# Side-chain swaps in a minibinder for FliW

The target was the flagellar assembly factor FliW.

Target sequence: MEVRTTRFGVIDIAEDRVITFPEGLLGFSDRKHFCLLQPGDDACFFWLQCTEDPDLAFVVTDPTFFEQDYSVPIRPEQMQELRLEKLDDAQVFVIVNKIGDQLTGNFQGPLLINTLTKVGQQIVMAEKRWTTRHPLMRVGSGATQTASA

Starting binder sequence: ESLIEKFNEAAPEIREAINYALSGDFKKFKKKAKEILKKVNGEIDEDDEKEIKKLYKKLKKLKEKFGYNSEEDFFYQFQLQYYFFKILKKKKR

Structure prediction before any mutation:
Amino acid sequence: MEVRTTRFGVIDIAEDRVITFPEGLLGFSDRKHFCLLQPGDDACFFWLQCTEDPDLAFVVTDPTFFEQDYSVPIRPEQMQELRLEKLDDAQVFVIVNKIGDQLTGNFQGPLLINTLTKVGQQIVMAEKRWTTRHPLMRVGSGATQTASA
Amino acid sequence: ESLIEKFNEAAPEIREAINYALSGDFKKFKKKAKEILKKVNGEIDEDDEKEIKKLYKKLKKLKEKFGYNSEEDFFYQFQLQYYFFKILKKKKR
Repeated sequence: MEVRTTRFGVIDIAEDRVITFPEGLLGFSDRKHFCLLQPGDDACFFWLQCTEDPDLAFVVTDPTFFEQDYSVPIRPEQMQELRLEKLDDAQVFVIVNKIGDQLTGNFQGPLLINTLTKVGQQIVMAEKRWTTRHPLMRVGSGATQTASA
Repeated sequence: ESLIEKFNEAAPEIREAINYALSGDFKKFKKKAKEILKKVNGEIDEDDEKEIKKLYKKLKKLKEKFGYNSEEDFFYQFQLQYYFFKILKKKKR
């Protein structure tokens, strides 16, 4: 299928690579279909591109790169909603934002994707240690850079 | 102090290294990359120099795919820090 993107132009994505979030993402409940775009080999981040909105994409990363003991306890209801039979079939991402010279991750609201069914859900972590603006890294000068939505 | 915290202190140097790589100046990139690894790890060795050349090539490929100008370079900083982190973890494990 062809996917229009503001950042990458028109790209061709196999239909089985489309990820469905039946309840959308927080703040974007009416946007349900996304694809992961890898910027290069061995990349530490991906673009989660909405297939229906060229302007809507998120930067996502594996939170365990920054916090090795990060884990998502998945409840039976969440396993059923994702059609998840094995925890190893789940892939976890967090959305990355930039605030000033600080990159942050939403460790309280990770994205959980079943790699077999291509169904995803944004869930809420119960552990108070994980926040919505968890520090990831500082970037150099240029604090006025535009943050993505 | 974690490696991530040490890399945060080197953020200005990482930005400079990115600018050298994106402008095609391997000699300056190599010098800056060695300064960063020395600042974070305390020492550098011959294997680090080989890895630095590989990082330079990966960053140039990333520029070709992204098409970003230098003012929107936090993706490159994020990616370069990740590459350095992998070098140091590979040696310490």

All structures and binding effects described here were predicted by a model, and none was measured in an experiment.

## Helices 1 and 4 and the loop before helix 4

The first design swapped Y to R at position 82, in binder helix 4. The starting binder could not be placed reliably on the target, so Y82 had no assignable partners. The variant ranked worse and was set aside. Its placement was also uncertain, leaving no contacts to explain the result.

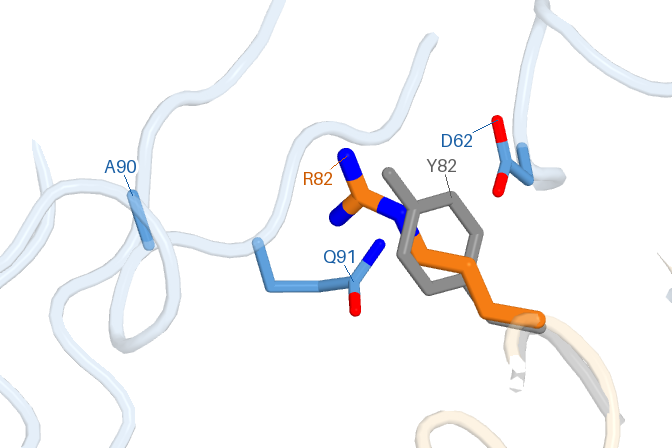
Y to R at position 82, with the old binder laid onto the new pose, the old side chain in gray, the new one in orange, and target D62, A90 and Q91 in blue. In every panel, a dashed line is a polar contact in that particular model; the text goes by what most predictions agree on, which may be fewer bonds.

The next swap was P to D at position 12, in helix 1, where the proline likewise had no defined partners. This design ranked far better and became the best so far. The binder now took a definite position, with D12 just grazing target G140 and S141. Such light contact seemed too little to explain the gain. Proline lacks the backbone NH that a helix uses for hydrogen bonding, so its removal may have steadied helix 1.

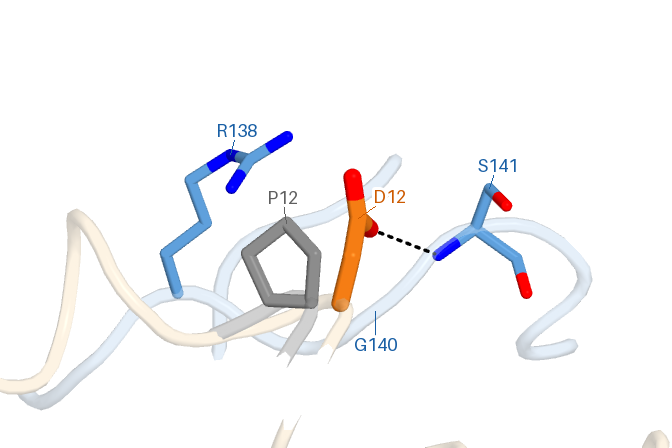
P to D at position 12, beside target R138, G140 and S141.

With D12 carried forward, E to I at position 71 altered a loop residue whose backbone hydrogen-bonded to target T144. By the model, the variant was far less likely to bind. It no longer had a dependable pose, perhaps because the branched, nonpolar isoleucine disfavored the shape of the loop.

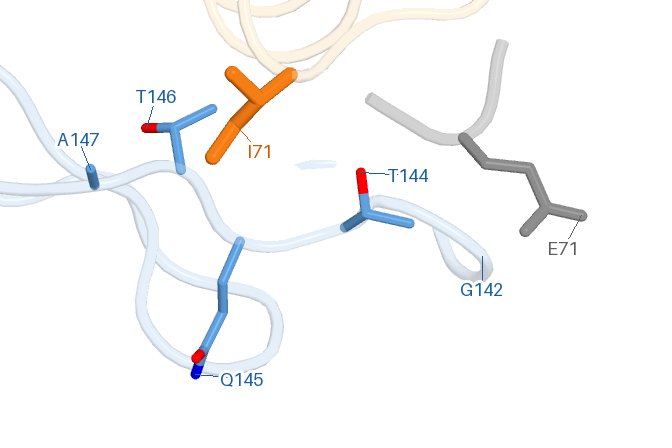
E to I at position 71, with the variant laid onto the earlier pose near target G142, T144 and Q145.

In helix 4, Q to L at position 79 replaced a side chain that lay against target A43 and hydrogen-bonded to the backbone of target C44. The swap was predicted to destabilize the complex. Leucine touched target F45 instead, and this nonpolar contact apparently did not repay the lost hydrogen bond.

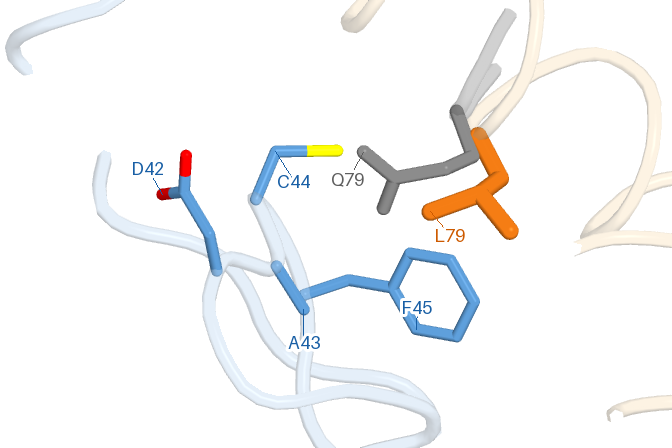
Q to L at position 79, with target D42, A43, C44 and F45.

One turn along, Y to K at position 83 removed a ring that rested on target D42. The design ranked far worse, and the model could not settle on a placement. Although lysine can pair with aspartate, the packing of the ring seemed to matter more here than an opposite charge.

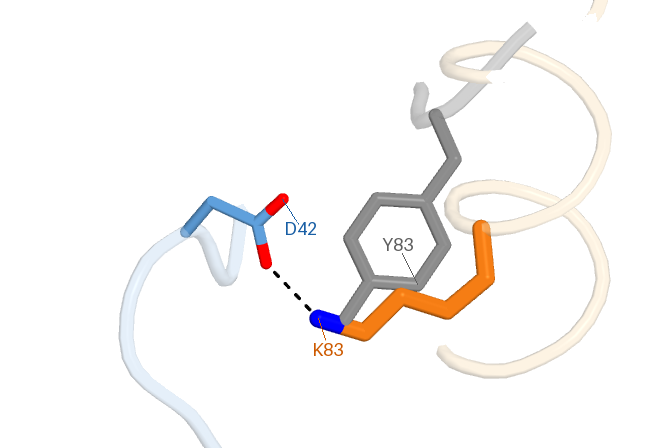
Y to K at position 83, next to target D42.

## The hydrophobic center and its borders

The best design so far, still carrying only the D12 swap, then received R to K at position 15 together with F to M at position 85. R15 had lain along target G140, S141 and G142 and hydrogen-bonded to the S141 backbone, while F85 had no consistent partner. The pair ranked better, and both swaps were kept. K15 touched only G140, and M85 reached target F65. Flexible methionine may have fitted against that ring more easily, but neither swap was tested alone, so the credit could not be assigned.

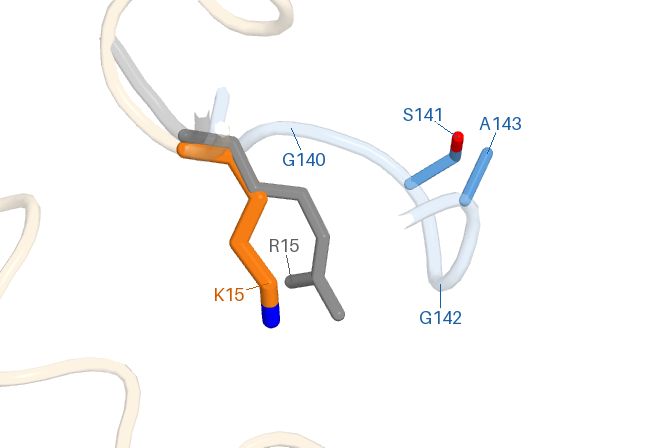
R to K at position 15, along target G140, S141, G142 and A143.

The swap of F to N at position 78 changed a residue surrounded by target C44, F45, T61, F66, L103 and M137. It was predicted to destabilize the complex greatly, and no reliable pose remained. A small polar amide probably could neither fill this largely hydrophobic pocket nor find hydrogen-bond partners within it.

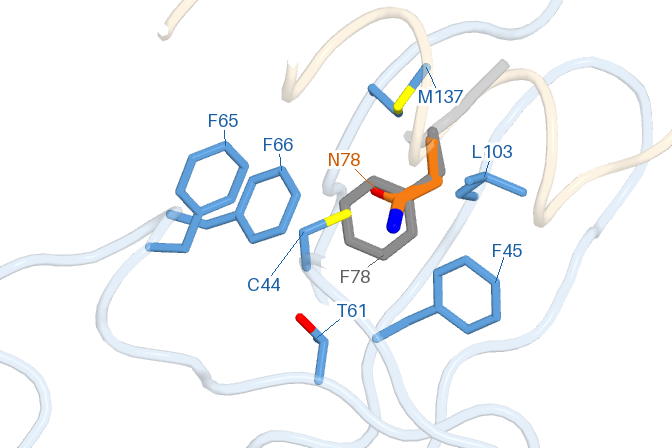
F to N at position 78, with the variant laid onto the earlier pose among target C44, F45, T61, F66, L103 and M137.

Nearby, F to W at position 75 enlarged a ring that contacted target F45 and W47. The model rated this design far more likely to bind, and it became the best so far. W75 kept both partners and also reached target V59, V96 and L103, suggesting that the indole filled hydrophobic space that phenylalanine had left empty. Elsewhere, binder I4 met target L136, binder D12 hydrogen-bonded to target S141, and binder Q77 gained contact with target M137 as binder N8 lost it.

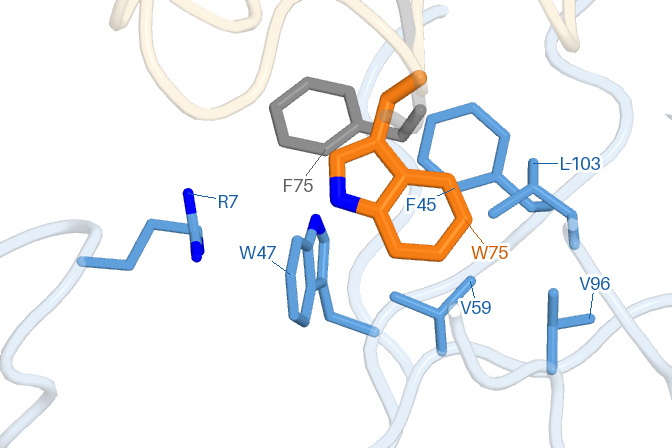
F to W at position 75, among target F45, W47, V59, V96 and L103.

With W75 retained, M to E at position 85 put a charge where methionine now touched target F65 and F66. The variant ranked worse. E85 found no lasting partner, and binder N8, Q77 and K86 lost interactions with target R138, M137 and F65, respectively. A carboxylate, which favors water, was probably a poor match for the aromatic patch.

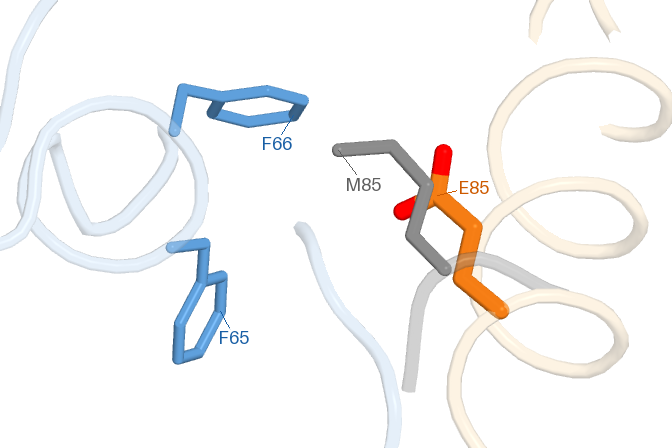
M to E at position 85, facing target F65 and F66.

## Contacts along the target's loops

Another design swapped Q to E at position 79. In the best design so far, this glutamine touched target A43 and C44 and hydrogen-bonded to the C44 backbone. A large destabilization of the complex was predicted. E79 kept the A43 contact and a hydrogen bond to that backbone, but no longer packed against C44. Binder Q77 gained target V139, while binder I4, N8 and D12 lost interactions with target L136, R138 and S141. Because the two side chains are similar in shape, the likely cause was the added negative charge near target D41 and D42.

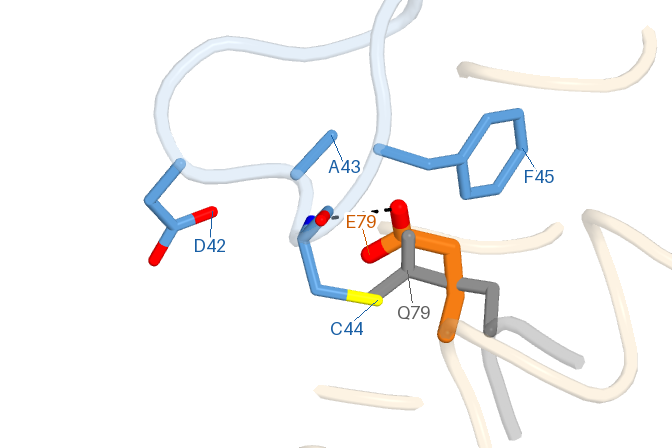
Q to E at position 79, with target D42, A43, C44 and F45.

In helix 1, N to I at position 8 was combined with D to M at position 12. N8 had packed against target R138 and exchanged hydrogen bonds with it, and D12 had bonded to both the backbone and side chain of target S141. This design ranked far worse. I8 still touched R138 and M12 lay on target G140, but the hydrogen bonds were gone. Their loss plausibly loosened helix 1 from the target, though the share of each swap was unknown.

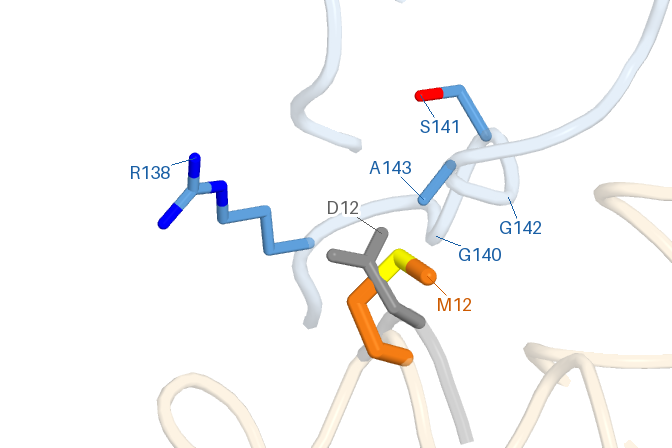
D to M at position 12, near target R138, G140, S141 and G142.

The swap of Y to W at position 82 enlarged a ring that sat against target C44 and F65. It left the binder less likely to bind, by the model. W82 kept those partners and added target D42, and binder N8 gained target M137. However, binder I4, D12 and Q77 lost interactions with target L136, S141 and M137. The bulkier ring may have shifted the binder, gaining local contact at the expense of the fit elsewhere.

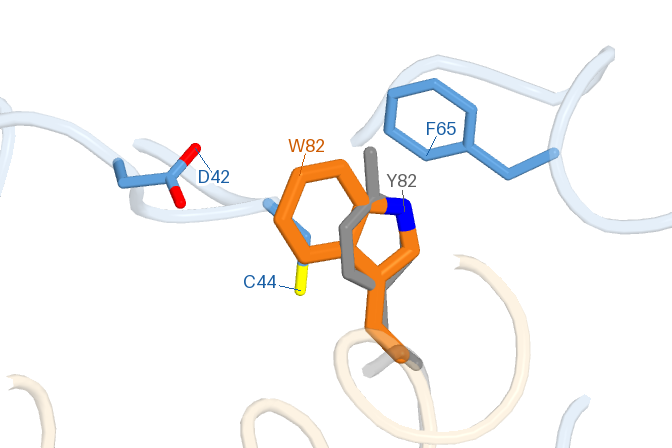
Y to W at position 82, with target D42, C44 and F65.

In the loop before helix 4, E to Q at position 72 neutralized a residue that formed a salt bridge with target R7. The change was predicted to destabilize the complex. Q72 made no persistent contact, and binder Q77 parted from target M137. Since glutamine preserved the size of the side chain, the charge was probably what counted.

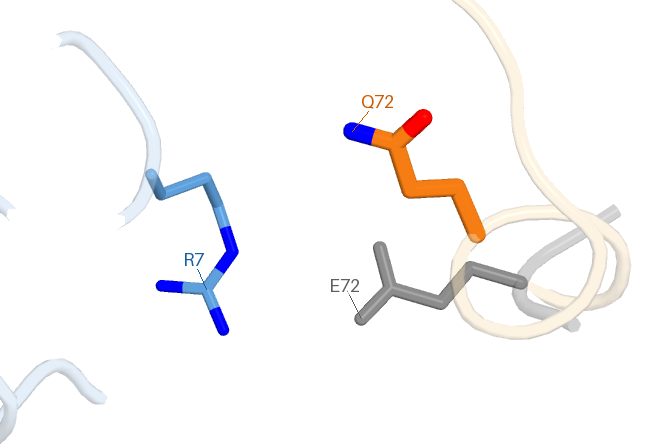
E to Q at position 72, opposite target R7.

The swap of K to E at position 15 reversed the charge of a side chain that by now ran along target G140, S141 and G142. The variant ranked far worse and could not be placed with confidence. Those uncharged partners offered no clear explanation. One possibility was repulsion from the binder's own D12, a helical turn away, which arginine and lysine would both have avoided.

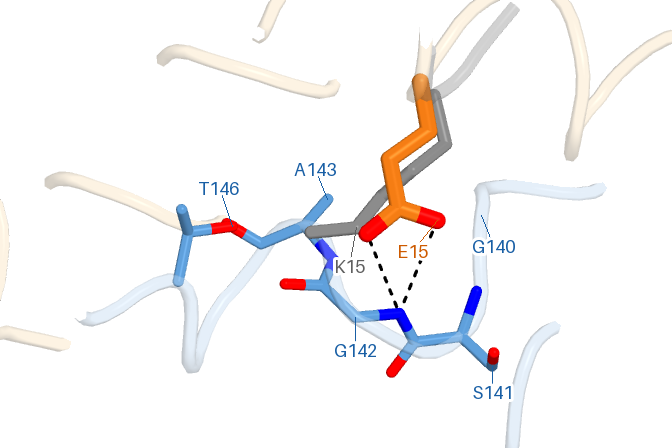
K to E at position 15, near target G140, S141, G142, A143 and T146.

The swap of Y to N at position 83 substituted a short amide for the ring lying on target D42. This design ranked worse than the best so far. N83 did not hold contact with the target, and binder I4, N8 and F66 lost interactions with target L136, R138 and W47. As with lysine at this position, the missing broad ring was the likely cause.

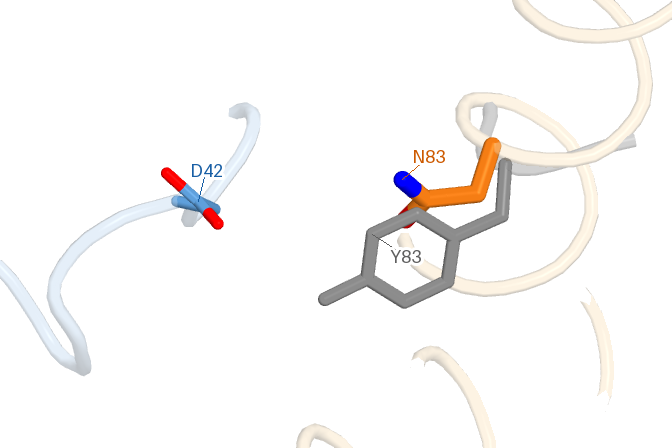
Y to N at position 83, next to target D42.

## The interface as a whole

The best design overall combined P to D at position 12, R to K at position 15, F to W at position 75 and F to M at position 85. It ranked far better than the start, and its interface was predicted with confidence.

Final binder sequence: ESLIEKFNEAADEIKEAINYALSGDFKKFKKKAKEILKKVNGEIDEDDEKEIKKLYKKLKKLKEKFGYNSEEDFWYQFQLQYYFMKILKKKKR

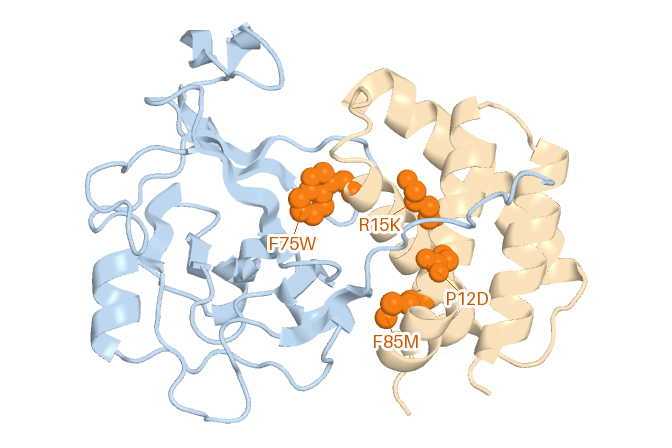
The whole final complex, with the target in pale blue, the binder in pale orange and the side chains that differ from the start as orange spheres.

Against FliW, the predictions favored a hydrophobic center on binder helix 4, with W75 and F78 filling the surface around target F45, W47 and L103. Beside it, they favored tyrosines at binder positions 82 and 83, and methionine over glutamate at 85, facing target F65 and F66. The preferred polar residues on the binder were a neutral amide at 79 for the target C44 backbone, an acid at 72 for target R7, and hydrogen-bonding residues at 8 and 12 with a basic one at 15 along target R138 to G142.

The predictions argued against proline at binder position 12, nonpolar residues at 8 and 12 together, isoleucine at 71, leucine at 79, and negative charge at 15, 79 or 85. They also disfavored removing the rings at 78, 82 or 83. A larger ring was favored at 75, where it reached more hydrophobic surface, but not at 82, where its only new partner was an aspartate.